The binder covers a stretch of loops and neighbouring helices on the bacterial tryptophan synthase alpha chain, where exposed hydrophobic and aromatic side chains lie among acidic ones.

The target sequence is: MTTYKQIFEKLDSAALIPFFVIGDPNYDSSLKIVKSALDAGADILELGIPFSDPIADGPTIQKANIRARKSGMTVEKALAFIKEVTSHKPVPVGLLVYYNLIYQYGVERFMADFKAAGGTSVLVADVSIDDSEEIAGPAQKAGLETVFMVTPNTPDHRMASIASKTTGFVYTVSTMGVTGARTKLSDTVASLVERIKGVSEVPVCVGFGISSPEQARRVADAGADGVIVGSRIVQIIEDNADSVEDACAGVGQFIADVKSRLNG

The starting minibinder, 76 residues long, is: DREKRMIRYLQRLPDVIADIPYDRRDLPAREARYEIGDYLLDLKIENTDEAVTVDVTARNLKTGKVVVTKTTTQER

In silico complex, binder last:
Amino acid sequence: MTTYKQIFEKLDSAALIPFFVIGDPNYDSSLKIVKSALDAGADILELGIPFSDPIADGPTIQKANIRARKSGMTVEKALAFIKEVTSHKPVPVGLLVYYNLIYQYGVERFMADFKAAGGTSVLVADVSIDDSEEIAGPAQKAGLETVFMVTPNTPDHRMASIASKTTGFVYTVSTMGVTGARTKLSDTVASLVERIKGVSEVPVCVGFGISSPEQARRVADAGADGVIVGSRIVQIIEDNADSVEDACAGVGQFIADVKSRLNG
Amino acid sequence: DREKRMIRYLQRLPDVIADIPYDRRDLPAREARYEIGDYLLDLKIENTDEAVTVDVTARNLKTGKVVVTKTTTQER
Repeated sequence: MTTYKQIFEKLDSAALIPFFVIGDPNYDSSLKIVKSALDAGADILELGIPFSDPIADGPTIQKANIRARKSGMTVEKALAFIKEVTSHKPVPVGLLVYYNLIYQYGVERFMADFKAAGGTSVLVADVSIDDSEEIAGPAQKAGLETVFMVTPNTPDHRMASIASKTTGFVYTVSTMGVTGARTKLSDTVASLVERIKGVSEVPVCVGFGISSPEQARRVADAGADGVIVGSRIVQIIEDNADSVEDACAGVGQFIADVKSRLNG
Repeated sequence: DREKRMIRYLQRLPDVIADIPYDRRDLPAREARYEIGDYLLDLKIENTDEAVTVDVTARNLKTGKVVVTKTTTQER
């Protein structure tokens, strides 16, 4: 099983981490699309299990959740999907999930089954660091790593606490403005990465607002160990909902372009 | 116990949601009502240039009692 440490140590630049909602637009198409991204150069996968109330997600990803749920996705099918993905290419797979899914499944049972499917790490989007033991204990017992989020509003003392409980990577986010804010992305990201790395040696991966090869490169140059791309990929899938072949080609080309830009 | 853990989660949920930088996720849901465990959750988000306010109310579906009422405001 390829670990986060192995990936981050071998790469000369930031790891490329695409995000997908499992089963968007349906199980079979989603599997082909994810495999295309792996074949095109994805280093790590971040996957979301579709949820009925994705309150922490923006509209693009909310619509992806709706499509996946309408296609009949369940937690059990999502675990089977993950097993097929990890059997295709043994990359690290991080799961981004809402607490209610884990709670209803059974927390310890979920962690064991996710590990058995070849999963690497868990990020529970709606659980506070102050309740982290409810997730981290069962995850650690199952042999999974933990991922926690920091934001620009996270105070330095909480940042140190979050980093100390993180075994996989720290997931951080930044905002992108509209016209006239192009330098704002790289300035904000560099400052945030520097604050995190000032308190921990854990890898730092930056997500949200990365929609082009140039933006991914700027994030990597700002010091990120990984770049997480979600909404652009989900938009390509939405725009090509009537042709899995076009969705695969579009996602594959985008991943290849980003990977090439990260390497050059 | 399991019920106490759920109540703690529900009590802290507004703080977690308030910390999400909404403008990079376009616009989050403004109101939601859904079931989690044995609870009916009412969630309200007011997002302005100055602040985000998150209201959570949770009612135990078995007893009919409101067991969580929590509001968090976080300035931008």

All structures and outcomes here come from computational prediction, and none has been confirmed by experiment. Each design adds substitutions to the parent, the best binder so far. Apart from the binder's Val66, residues named with numbers above 50 belong to the target, and the rest to the binder.

What does P21L/L43Y/V66I do, when Pro21 in the first helix touches Val173, Leu43 in the second strand touches Ile55, and loop residue Val66 has no lasting contact?

It is predicted to improve binding and becomes the parent. The binder shifts: Leu21 only grazes Ile55, Tyr43 rests against it, and Asp23 takes over from Asp19 in hydrogen bonding to Thr151. The new seating may explain the gain, but no single substitution can be credited.

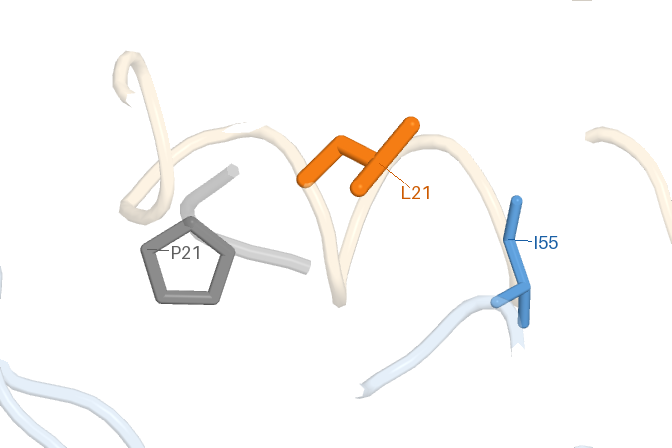
P21L near the target's Ile55, with the old binder laid onto the new pose, the old side chain gray, the new one orange and target residues blue. Only one of the repeated predictions is pictured each time, with dashes for its possible hydrogen bonds; a bond that most other predictions lack is treated as absent in the text.

How does R30F/Y34F fare in the first strand, where Arg30 forms a salt bridge with Asp53 and touches Ile55, and Tyr34 lies against Phe51, Asp53 and Asn100?

Predicted affinity falls sharply. Phe30 keeps only Ile55, and Phe34 only Asp53. Removing both a charge and a hydroxyl probably leaves that aspartate short of polar partners.

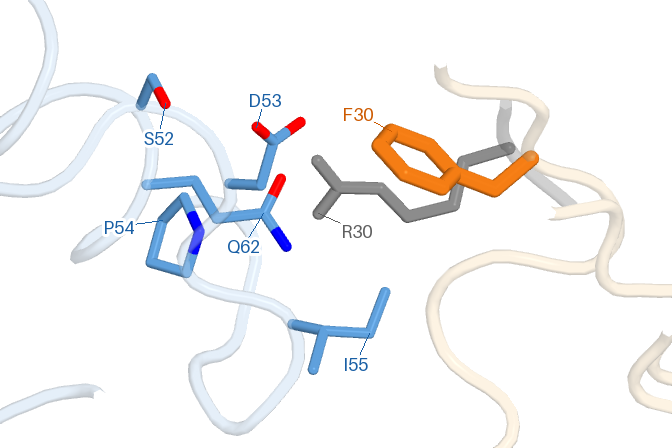
R30F with the target's Asp53, Ile55 and Gln62.

What about D23E/R30F/Y34F, which also lengthens Asp23, a helix residue touching Pro152 and hydrogen bonded to Thr151 and the Asn153 backbone?

This design is far inferior by the score. Glu23 lies against Pro152 and Val173 without those hydrogen bonds, while the phenylalanines give up the same contacts as before and likely remain the problem.

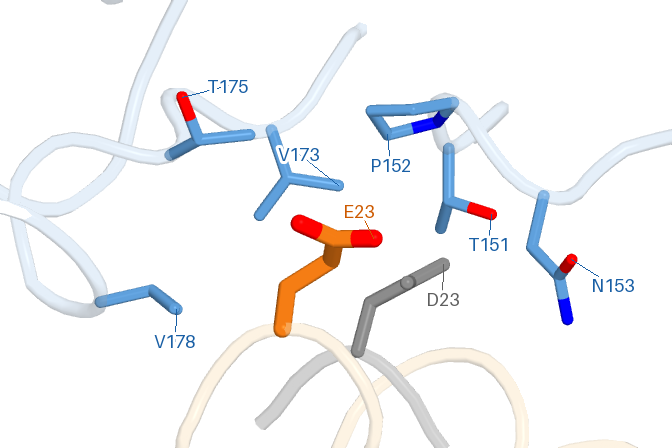
D23E among the target's Thr151, Pro152, Asn153 and Val173.

And D23E/R30F, which replaces the same Asp23 and Arg30 but leaves Tyr34 against Asp53?

The result is a predicted loss, though a smaller one. Glu23 hydrogen bonds to Thr175, while Phe30 lacks the salt bridge and hardly reaches Ile55. Only position 34 differs from the previous design, so tyrosine appears preferable to phenylalanine there.

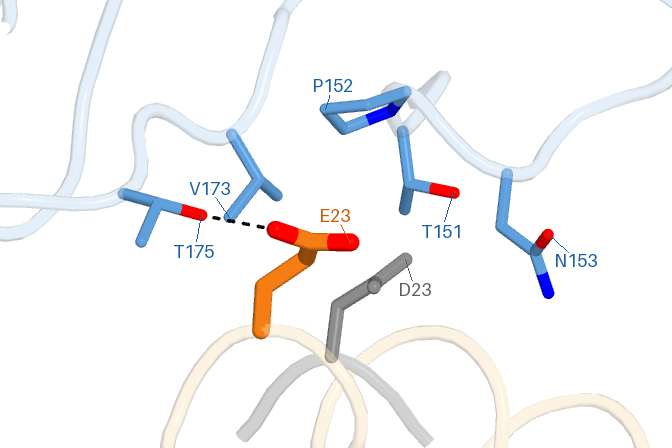
D23E with the target's Thr151, Pro152, Val173 and Thr175.

What follows from V16A/D23F/E35F, given that helix residue Val16 touches Asp126 and Ser128, Asp23 bonds to Thr151 and Asn153, and strand residue Glu35 bonds to Asn100 through its backbone?

The combination is predicted to impair binding. Phe23 spreads across Thr151, Pro152, Asn153, Val173 and Val178, and Phe35 keeps the backbone bond. However, Ala16 loses Ser128 and Arg8 loses its salt bridge to Asp131, which may outweigh the added packing.

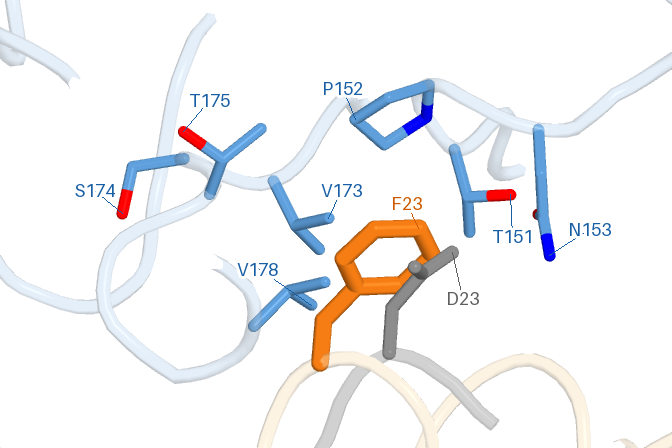
D23F beside the target's Pro152, Asn153, Val173 and Val178.

How does D23E/A32G compare, replacing Asp23 at Thr151 and Asn153 together with Ala32, a strand residue that just brushes Asp53?

Predicted affinity rises, and this design becomes the parent. Glu23 lies along Thr151, Pro152 and Val173 and hydrogen bonds to Thr175, Ile20 gains Met149, and Gly32 stays marginal. Glutamate's longer reach plausibly helps, with its earlier appearances burdened by the phenylalanines, although the glycine may also contribute.

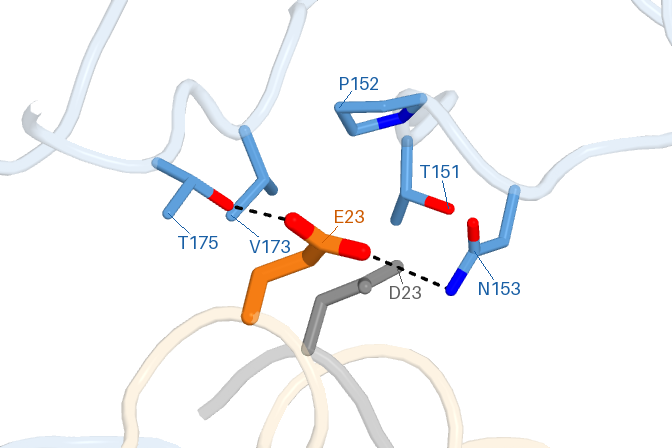
D23E alongside the target's Thr151, Val173 and Thr175.

What happens with Y9F/E35L/I36L, when helix residue Tyr9 touches Tyr99 and Val127 and hydrogen bonds to Asp126, Glu35 bonds to Asn100, and Ile36 meets Tyr99, Asn100 and Tyr103?

The design is inferior by the score. Phe9 preserves the ring contacts but has no hydroxyl for Asp126, Leu35 loses the backbone bond, and Leu36 leaves Tyr99. The missing hydrogen bonds are a likely cause.

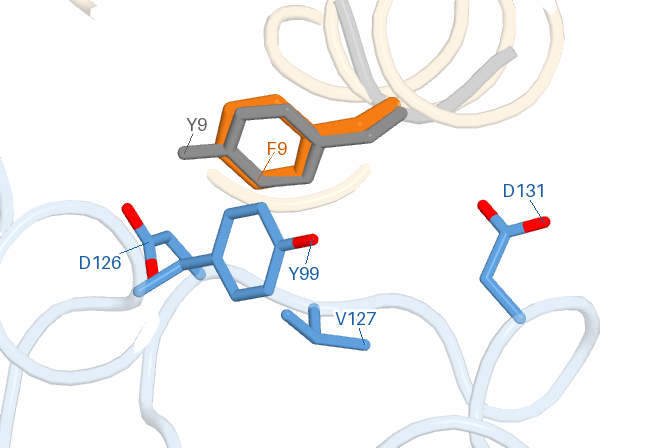
Y9F with the target's Tyr99, Asp126 and Val127.

Where does P14A/I36F lead, with helix residue Pro14 making no stable contact and Ile36 lying against Tyr99, Asn100 and Tyr103?

Predicted affinity is essentially unchanged. Ala14 also stays clear of the target, and Phe36 meets the same partners, suggesting that this patch accepts a larger hydrophobic group without rewarding it.

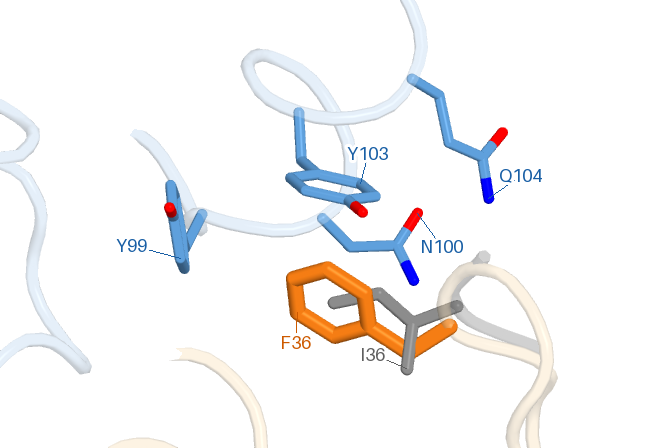
I36F against the target's Tyr99, Asn100 and Tyr103.

What is the effect of R2K/R5A at the start of the helix, where Arg2 leans on Tyr103 and Arg5 pairs with Glu134?

The design is about level with the parent by the score. Lys2 has no persistent contact, and Ala5 touches Glu134 without a salt bridge. These outlying interactions seem dispensable, perhaps because water competes for exposed charges.

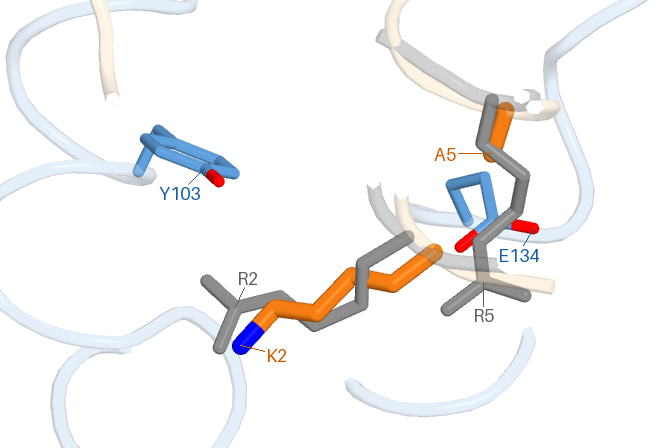
R5A and R2K near the target's Glu134 and Tyr103.

How does Y9W/R30I/E35H turn out, when Tyr9 hydrogen bonds to Asp126, Arg30 now to Gln62, and the Glu35 backbone to Asn100?

There is no clear predicted gain or loss. Trp9 keeps Tyr99 and Val127 and bonds to the Asp126 backbone, Ile30 touches Ile55, and His35 retains the backbone bond. Tryptophan probably serves as another ring with a hydrogen bond donor, and Arg30 may be easier to replace because in this parent it no longer pairs with Asp53.

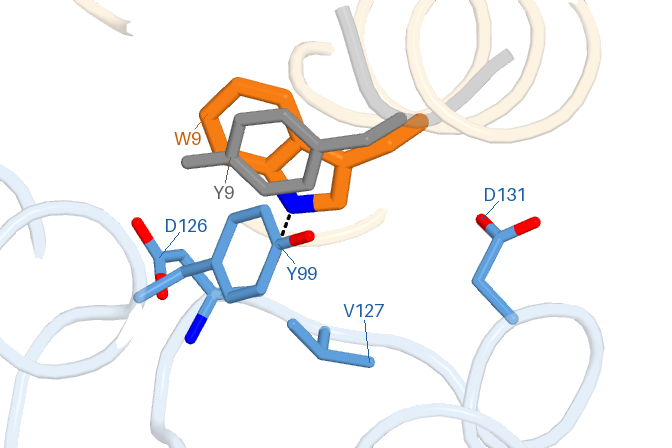
Y9W among the target's Tyr99, Asp126 and Val127.

What comes of R2F/I17A/Y43H, where Arg2 touches Tyr103, helix residue Ile17 touches Ile55, and Tyr43 both contacts Ile55 and hydrogen bonds to Asp53?

A large predicted loss follows. Phe2 still meets Tyr103 and His43 still bonds to Asp53, but His43 leaves Ile55 and Ala17 scarcely reaches it. Uncovering this hydrophobic side chain from two directions is the likeliest explanation.

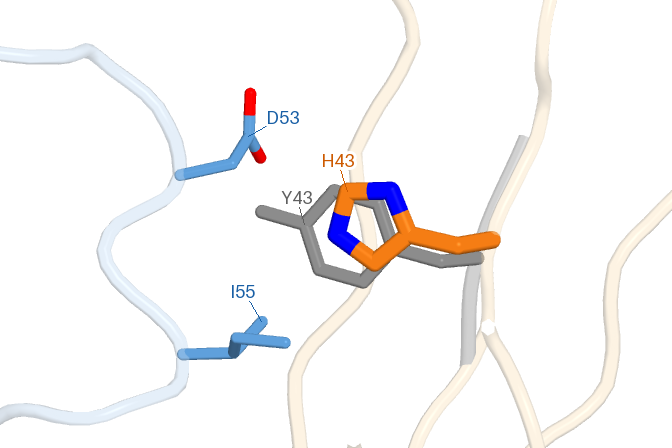
Y43H beside the target's Asp53 and Ile55.

What about R12Y/R24Y/I45W, given that helix residue Arg12 lies on Ser128 and Asp130 and pairs with Asp131, loop residue Arg24 touches Phe208, and strand residue Ile45 skims Ile55?

Predicted affinity falls. Both tyrosines keep the old neighbours and Trp45 settles against Ile55, but Tyr12 cannot form the salt bridge. Losing a positive charge over this acidic loop may cost more than the extra packing returns.

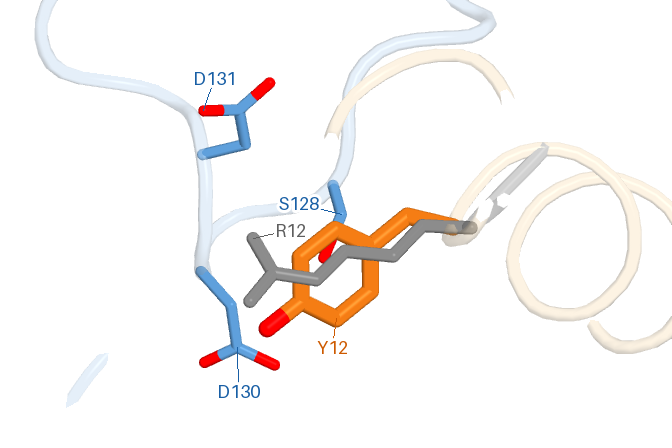
R12Y with the target's Ser128, Asp130 and Asp131.

How does the binder respond to Y9E/L13D, when Tyr9 sits against Tyr99, Asp126 and Val127, and Leu13, one helical turn along, also touches Asp126?

The pair is predicted to impair binding severely. The binder can no longer be placed reliably, so its new contacts are unknown. Two carboxylates would presumably repel Asp126 while removing hydrophobic surface.

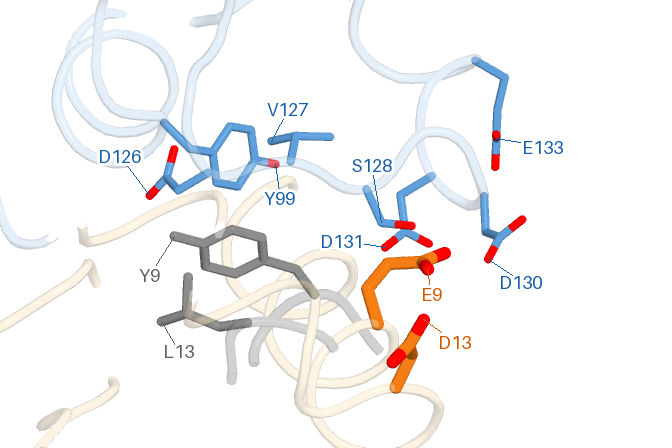
Y9E and L13D laid onto the parent's pose, near the target's Tyr99, Asp126 and Asp131.

What does L27V/Y34R bring, with loop residue Leu27 against Asp57 and Gly58, and Tyr34 against Phe51, Asp53 and Asn100?

By the score, it is inferior to the parent. Arg34 forms salt bridges with Asp53 and Asp126 but loses Asn100, and Val27 loses Gly58. The new charge pairs apparently do not repay the lost fit of the ring, the leucine or both.

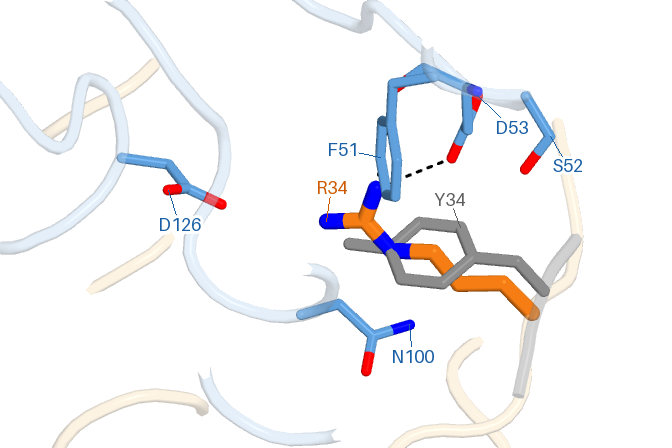
Y34R among the target's Phe51, Asp53, Asn100 and Asp126.

How does Y22H/L27F/I36L fare, where helix residue Tyr22 touches Asn153, Leu27 touches Asp57 and Gly58, and Ile36 meets Tyr99, Asn100 and Tyr103?

Predicted binding holds roughly steady. His22 hydrogen bonds to Asn153, Phe27 adds Ile55, and Leu36 keeps its predecessor's partners, so these look like even exchanges.

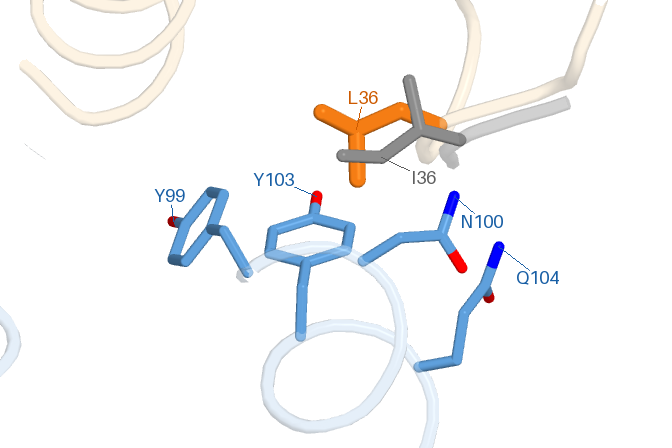
I36L against the target's Tyr99, Asn100 and Tyr103.

The best design overall carries P21L/D23E/A32G/L43Y/V66I. It is far superior to the start by the score, and its interface is confidently predicted.

Its sequence is: DREKRMIRYLQRLPDVIADILYERRDLPAREGRYEIGDYLLDYKIENTDEAVTVDVTARNLKTGKIVVTKTTTQER

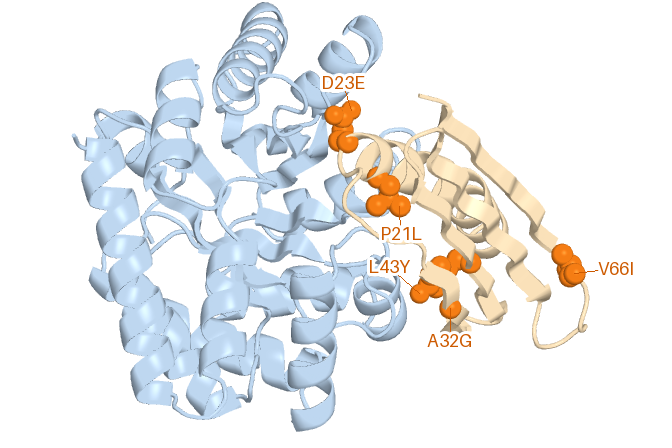
The final complex, with the target pale blue, the binder pale orange and side chains that differ from the start as orange spheres.

What, then, does this target want from a binder?

The predictions favor hydrophobic cover for the target's Ile55, as supplied by binder Ile17 and Tyr43, and tyrosines at 34 and 43 beside Asp53. Along the helix they favor an aromatic hydrogen bond donor at 9, nonpolar residues at 13 and 16, arginine at 12 facing Asp131, and glutamate at 23 reaching Thr175. Positions 2, 5 and 14 appear tolerant, and 36 accepts several hydrophobic side chains.

Because substitutions come in groups, most of these preferences are inferences. The predictions argue most strongly against placing acids at 9 and 13, shrinking the side chains around Ile55, and stripping polar partners from Asp53.